# Tuning a nanobody against a tRNA-guanine transglycosylase-like domain

How can a binder grip a surface where irregular loops meet helices, and charged side chains mingle with prolines and aromatic rings? Polar groups that give up water need new partners, while nonpolar groups need a close fit. That is the problem posed by this site on a tRNA-guanine(15) transglycosylase-like domain-containing protein from the FCB group of bacteria.

Target sequence: MGVGFPEDLVAAVERGVDLFDCVAPTRNGRNGSAFTPDGPVNIRNAEHREDPRPLDATCDCETCTTFSRGYLRHLFMAEELLGLRLLSLHNVRYLIRLAGEMRAAIRRSAFGPWAAEWRRRYLHSGSA

Starting nanobody: QVQLQESGGGLVQAGGSLRLSCAASGSISNIYSMGWYRQAPGKQRELLASIQSDGTIYYADSVKDRFTISRDNAKNTVYLQINSLKPEDTAVYYCNSRTEISKYFMKQYWGQGTQVTVSS

A model of the two together, with the target as the first chain:
């Protein structure tokens, strides 16, 4: 049942699996991994120390609109539970938005081209 | 504090074009990104385009061939050129800014919106 990565969700929908019943928050938030349009980001990475950027500048969740990557990394390195909650909140919002985009692409009969473009951006961006 | 003022909305025939403007004022030096969203009745607000302070631009797939975002730094104004308009583009269009408060915190600001109505 668990959705570990956005690419697994896209692949499942391509094979006719109904868009997930109600996806629980992912464990990736607990490990410091965040989904972004340009691929996953590990907030624990040293490059995010004092990084003022949000996790995802296009996301509307509280995490992305209020807190920087540097703050989130600070919380993770200090083992604060708030860091886990904020990252999980973002990852859930990302998956909800991704599901909405997939549904829209299916409704306009453009899922194939949409999925190809999505993979190009998500899988071909550098992991930072 | 950042204040955002949209303009340029209105009624337009299908196939037509509009140019939306968003002028930013106040504490604008720390704006990290500015963007355009829209919300049609009964629908969720959706991001259409954004431009970050370093020039990075994003477009939603639904509009990337018809909409163009640009910025005039001298006027602290961001524009959205919306071409080949369709009735389904009818919505309230909102300007958004995301502003760095400190190395750890940021805040977003919204304009009051401008109505775009596309007639068939």
């Amino acid at each position: 049942m668990g959705v570990g990565f956005p690419e697994d969700l896209v692949a499942a929908v391509e094979r006719g699996v109904d868009l997930f019943d109600c996806v629980a928050p992912t464990r990736n938030g607990r490990n410091g991994s965040a989904f972004t349009p340009d691929g996953p980001v590990n907030i624990r990475n040293a490059e995010h120390r004092e990084d003022p950027r949000p996790l995802d500048a296009t996301c509307d969740c509280e995490t992305c609109t209020t807190f920087s990557r540097g703050y989130l990394r600070h919380l993770f390195m200090a083992e604060e539970l708030l860091g886990l909650r904020l990252l999980s909140l973002h990852n859930v919002r990302y998956l909800i938005r991704l599901a909405g985009e997939m549904r829209a692409a299916i409704r306009r009969s453009a899922f194939g081209p949409w999925a190809a473009e999505w993979r190009r951006r998500y899988l071909h961006s550098g992991s930072a | 504090q950042v204040q955002l003022q949209e303009s340029g909305g209105g009624l337009v025939q299908a196939g037509g074009s509009l140019r939306l403007s968003c002028a930013a004022s106040g504490s604008i030096s720390n704006i990290y990104s500015m963007g355009w969203y829209r919300q049609a009745p009964g629908k969720q607000r959706e991001l259409l385009a954004s431009i970050q302070s370093d020039g990075t631009i994003y477009y939603a797939d639904s509009v990337k061939d018809r909409f163009t975002i640009s910025r005039d730094n001298a006027k602290n104004t961001v524009y959205l050129q919306i071409n080949s308009l369709k009735p389904e583009d009818t919505a309230v269009y909102y300007c958004n800014s995301r502003t760095e408060i400190s190395k750890y915190f940021m805040k977003q600001y919204w304009g009051q919106g401008t109505q775009v109505t596309v007639s068939s």

All structures are predicted, and each effect comes from comparing computed interfaces, not from measurement. Numbering is sequential along each chain, without antibody conventions. Every variant alters the working design, the best nanobody so far.

## K103L + Y104V

What happens when two CDR3 residues become aliphatic?

Result: Predicted affinity is far lower, and no reliable pose emerges. Originally, binder Lys103 touches target Glu50, Tyr104 lies against target Gly70, Tyr71 and His74, and both hydrogen-bond through their backbones to target Ser68. Losing the charge or the broad ring could unsettle this arrangement.

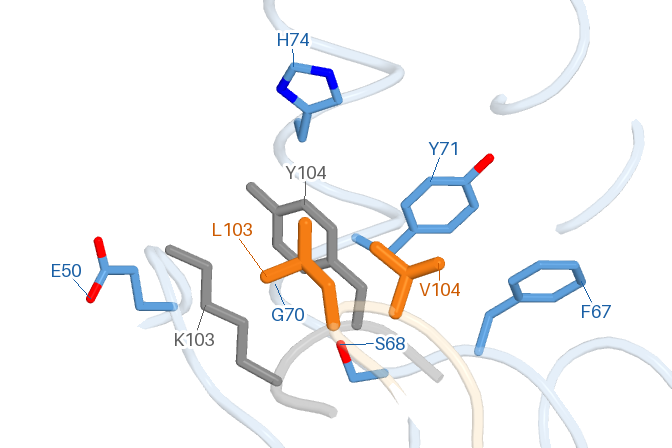
Binder changes K103L + Y104V near target Glu50, Ser68 and Tyr71, with old side chains gray, new ones orange and target residues blue. Only one of the repeated predictions is pictured each time, with dashes for its possible hydrogen bonds; the discussion ignores those that don't recur across predictions.

## Y32I + R98M + Y104E + F105I

Can other side chains replace three rings and an arginine?

Result: The predicted affinity is much lower, with no trustworthy placement. In the working design, Tyr32 of CDR1 covers target Pro54. In CDR3, Arg98 hydrogen-bonds to the backbone of target Ala57 and Cys59, and Phe105 meets target Phe67 and Tyr71. Methionine cannot donate those bonds, but no single change can be blamed.

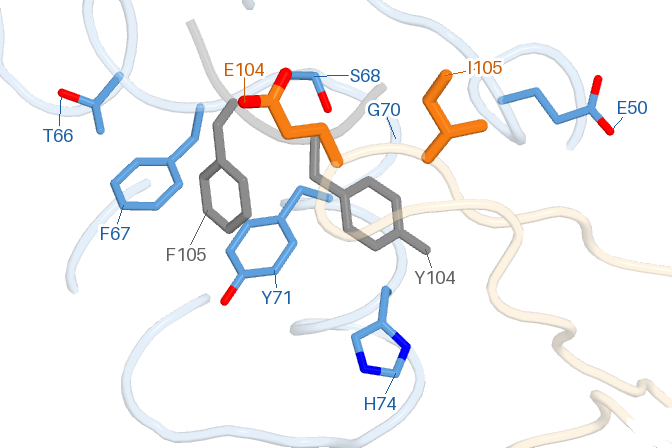
Y104E + F105I beside target Phe67, Ser68 and Tyr71.

## Q52S + E100A

What does shortening one side chain each in CDR2 and CDR3 do?

Result: Predicted affinity is higher, and this becomes the working design. Binder Gln52 rests on target Ala57, which serine only grazes. Binder Glu100 skims target Pro52, while alanine makes no lasting contact. Relief of crowding or removal of a charge might help, though the contacts do not explain the gain.

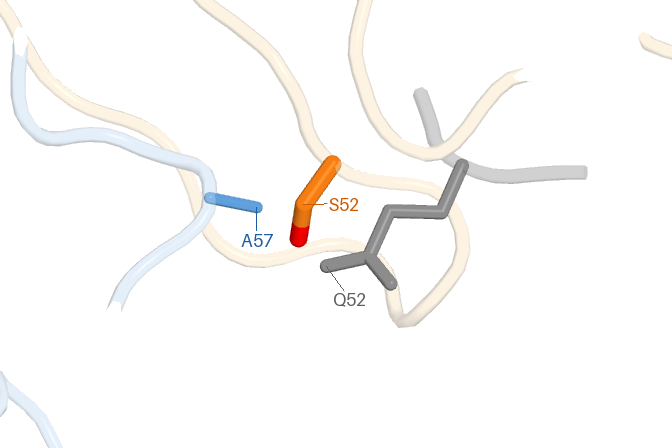
Q52S next to target Ala57.

## Y32V + R98Y + K103H + M106W

How does the binder fare with one ring removed and three added?

Result: Far lower affinity is predicted, without a dependable pose. Binder Met106 ordinarily nestles among target Pro54, Thr66, Phe67 and Ser68, pairing backbones with Thr66. Tryptophan may be too bulky there, although the changes at 32, 98 and 103 also disturb contacting residues.

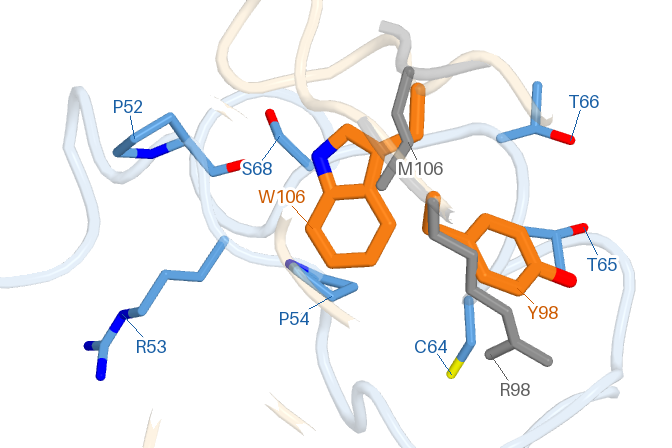
M106W + R98Y near target Pro54, Thr65 and Thr66.

## Y58N

Can a small amide stand in for this CDR2 tyrosine?

Result: Predicted affinity is about the same, so tyrosine stays. It touches target Thr58 and Arg97. Asparagine keeps the first contact and hydrogen-bonds to target Arg121, while binder Asp61 reaches target Trp114. These gains plausibly offset the lost ring.

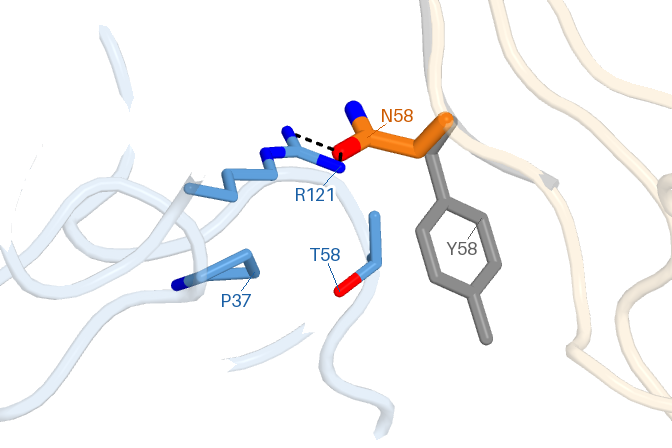
Y58N beside target Thr58 and Arg121.

## S33G + R98G + Y104I + F105G

What follows from three glycines and an isoleucine?

Result: Predicted affinity is sharply lower, and the binder finds no convincing position. The changes remove binder Ser33's hydrogen bond to the backbone of target Ala57, the Arg98 side chain and both CDR3 rings facing target Tyr71. Lost contacts and added flexibility may both contribute.

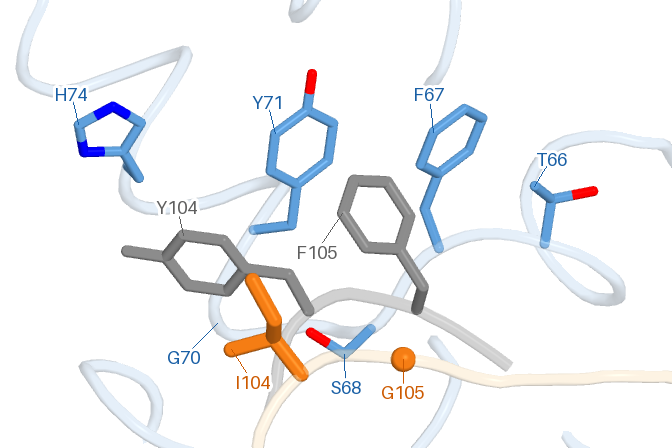
Y104I + F105G near target Phe67, Gly70 and Tyr71.

## S52Y

How does tyrosine suit binder position 52?

Result: This single change gives far lower predicted affinity and no reliable pose. Serine only brushes target Ala57, so there is little contact to lose. More likely, the rigid ring cannot fit beside the target loop.

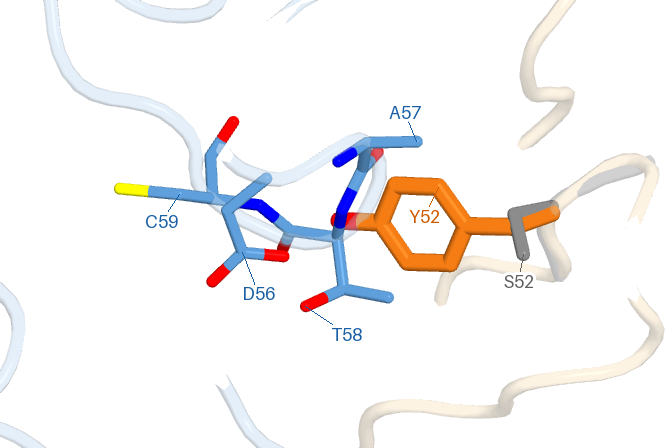
S52Y alongside target Asp56, Ala57 and Thr58.

## S33E + Y104L

What about an acid in CDR1 and a leucine in CDR3?

Result: Again the predicted affinity is much lower, with the placement unresolved. Glutamate puts a charge where binder Ser33 meets the backbone of target Ala57. Leucine lacks the flat face that Tyr104 presents to target Gly70 and Tyr71. Either could be responsible.

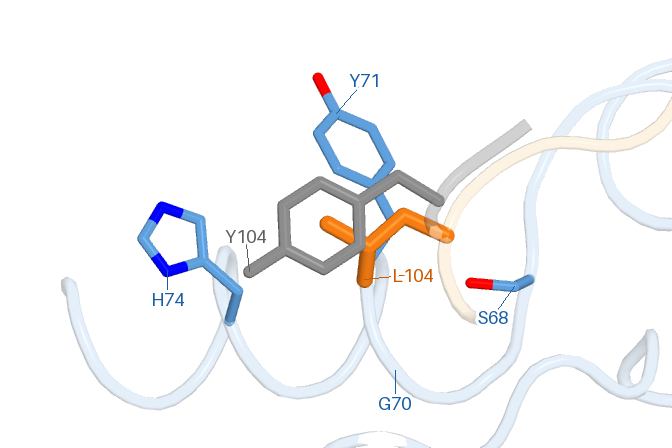
Y104L near target Ser68, Gly70 and Tyr71.

## Y32F + Y58D + R98N + Q108G

How do smaller side chains across all three CDRs perform?

Result: They yield far lower predicted affinity and no credible pose. Phenylalanine preserves the ring that faces target Arg53 and Pro54, but Asn98 may be too short to reach the target backbone. Tyr58's ring also goes, as does the Gln108 side chain that touches target Thr65, so the cause is uncertain.

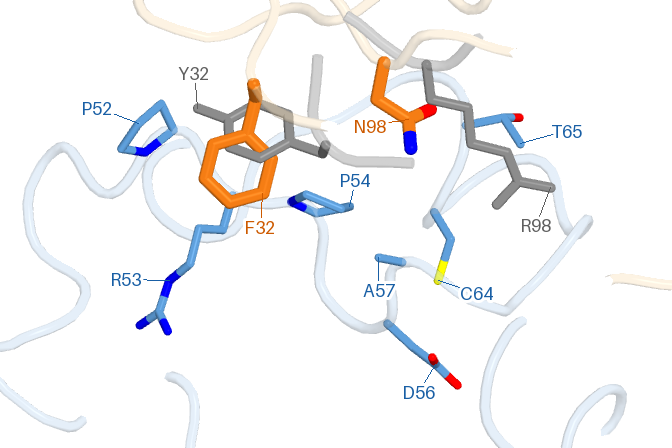
R98N + Y32F near target Pro54, Ala57 and Thr65.

## Y32Q + S52K + I57L + Y58L

What if three CDR2 changes accompany a glutamine in CDR1?

Result: Predicted affinity is much lower, and the model cannot settle on a pose. Binder Ile57 has no persistent contact to lose. Likelier causes are the missing rings at 32 and 58, or a long, charged lysine crowding target Ala57.

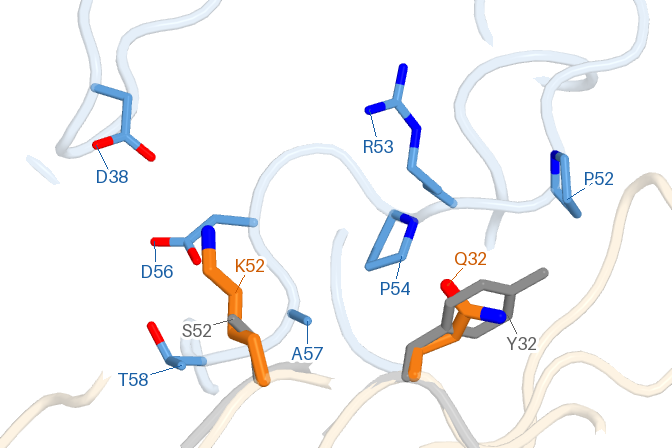
Y32Q + S52K near target Arg53, Pro54 and Ala57.

## Y32R + D54R

How does the site respond to two more arginines?

Result: The variant has far lower predicted affinity. Binder Tyr32 sits against target Arg53 and Pro54, whereas arginine only skims Pro52 and Pro54. In CDR2, Asp54 lies near target Asp38, but Arg54 lies near target Arg53. The pair appears to sacrifice packing while exchanging one repulsion for another.

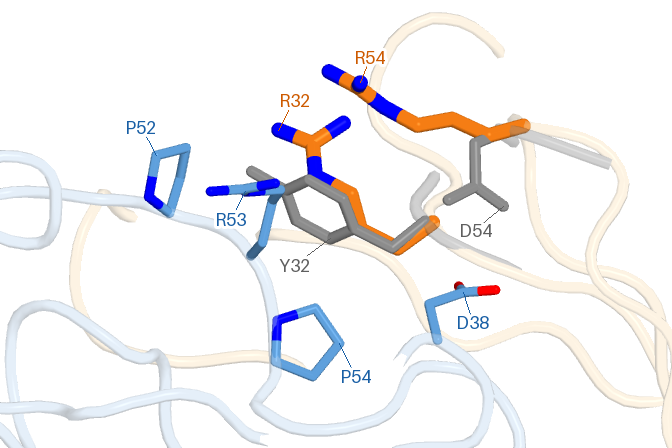
Y32R + D54R among target Asp38, Arg53 and Pro54.

## R98K

Does it matter which basic residue occupies binder position 98?

Result: Lysine gives higher predicted affinity and joins the working design. It keeps arginine's hydrogen bonds to the backbone of target Ala57 and Cys59, and its contact with Thr65. It adds a bond to the Asp56 backbone and touches Pro54 and Cys64. Its compact ammonium group probably fits among the loop's carbonyl oxygens better than arginine's broad, flat tip.

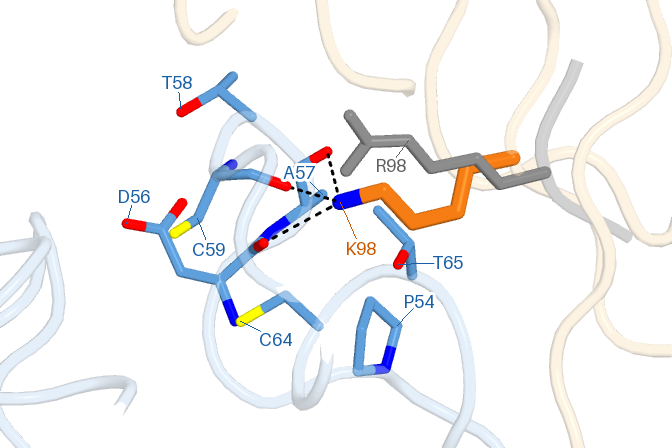
R98K among target Asp56, Ala57, Cys59 and Thr65.

## S33G + S102G + M106L + K107R

What do two glycines and two conservative swaps bring?

Result: Predicted affinity is higher, and all four changes carry forward. Binder Leu106 keeps methionine's contacts with target Pro54, Thr65, Thr66 and Phe67, including the backbone bond to Thr66. Gly33 gives up serine's bond to target Ala57, while positions 102 and 107 remain peripheral. Binder Tyr104 gains target Glu50, and Lys98 now leans on target Ala57 but loses Pro54, Asp56 and Cys64. These mixed shifts do not reveal which change helps.

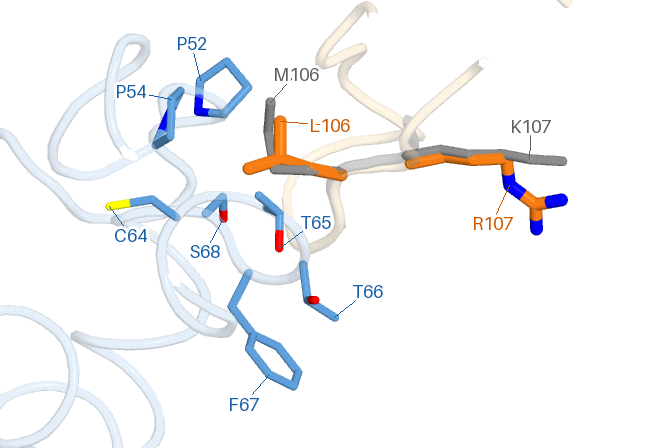
M106L + K107R near target Pro54, Thr65 and Phe67.

## Q108L

How does a nonpolar residue fare near the end of CDR3?

Result: Predicted affinity is essentially unchanged, and glutamine remains. Both side chains rest on target Thr65, suggesting that the amide is dispensable. Binder Lys98 picks up contacts with target Pro54, Asp56 and Cys64, without a clear benefit.

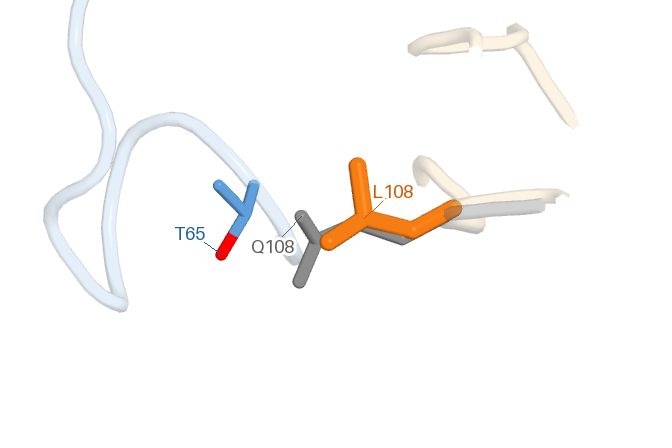
Q108L beside target Thr65.

## S50D + Y58D + K103R + Q108Y

What happens with two CDR2 acids and two larger CDR3 residues?

Result: Much lower affinity is predicted, and no pose is secure. In the working design, Ser50 hydrogen-bonds to the backbone of target Thr58, and Tyr58 meets target Arg97 and Glu101. Aspartate cannot replace serine as a donor and could be repelled by Glu101, but added bulk at 103 or 108 may also matter.

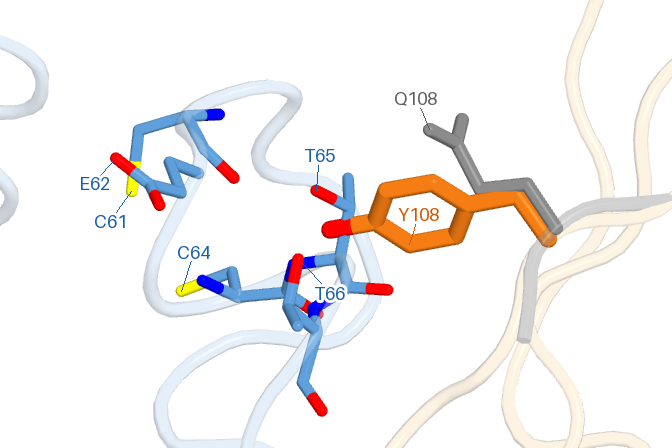
Q108Y near target Glu62, Thr65 and Thr66.

## S52F

How does phenylalanine suit binder position 52?

Result: Predicted affinity is far lower. The ring presses on target Ala57, which serine only brushes, and the binder shifts. Binder Leu47 and Tyr58 gain contact with target Thr58, but Ser50 loses its hydrogen bond there and Tyr32 leaves target Pro52. As with tyrosine, bulk seems to be the problem.

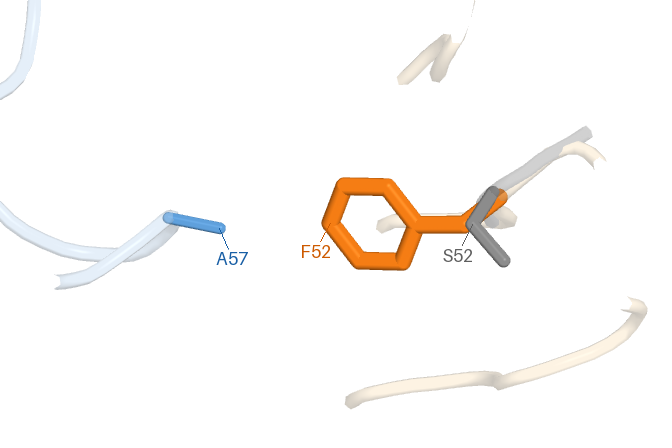
S52F next to target Ala57.

## G33P + Y58D

What comes of pairing a CDR1 proline with a CDR2 aspartate?

Result: Predicted affinity is lower, and neither change is kept. Binder Pro33 reaches target Pro54 and Ala57, where glycine only grazes Ala57. Asp58 trades tyrosine's contacts for target Thr58 and a salt bridge with Arg121. However, the binder moves: Tyr32 loses target Pro52, Arg53 and Pro54, and Asp61 approaches the like-charged target Glu101. These costs apparently outweigh the gains.

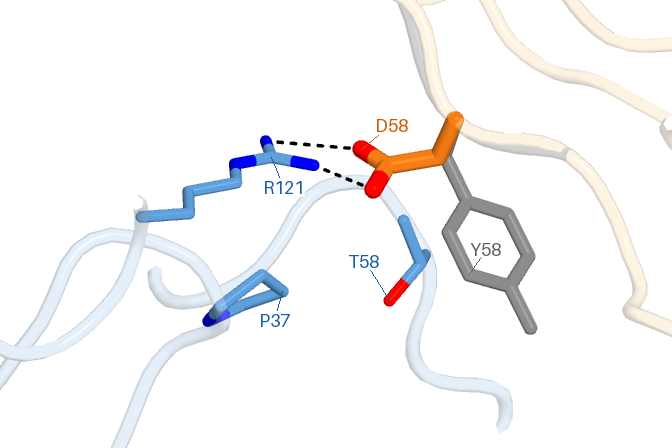
Y58D near target Thr58 and Arg121.

## The final design

The best design carries S33G + Q52S + R98K + E100A + S102G + M106L + K107R. Its interface is confidently modelled, and its predicted affinity is far higher than at the start.

Final nanobody: QVQLQESGGGLVQAGGSLRLSCAASGSISNIYGMGWYRQAPGKQRELLASISSDGTIYYADSVKDRFTISRDNAKNTVYLQINSLKPEDTAVYYCNSKTAIGKYFLRQYWGQGTQVTVSS

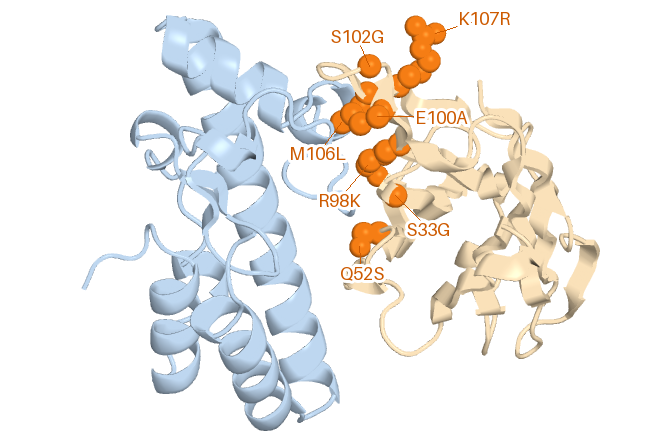
The final complex, with the target pale blue, the binder pale orange and side chains that differ from the start as orange spheres.

## What the target wants

The predictions favor a CDR3 that pairs backbones with target Thr66 and Ser68, with binder Leu106 against target Pro54 and Phe67, and Tyr104 and Phe105 against target Tyr71. Lysine is preferred to arginine at binder position 98, facing the backbone around target Ala57. Binder Tyr32 covers target Pro52 to Pro54, and Ser50 bonds to target Thr58. Every variant replacing the residue at 32, 104 or 105 fares poorly, though none tests those positions alone.

Around this core, binder Lys103 touches target Glu50, and Thr56 hydrogen-bonds to target Arg121. Framework Asp61 and Asp65 form salt bridges with target Arg103, Arg107 and Arg108, although their importance is untested. Binder position 58 tolerates asparagine, and 108 tolerates leucine.

Above all, the predictions favor avoiding aromatic bulk at binder position 52, and treating new contacts with caution when they displace the binder from its existing ones.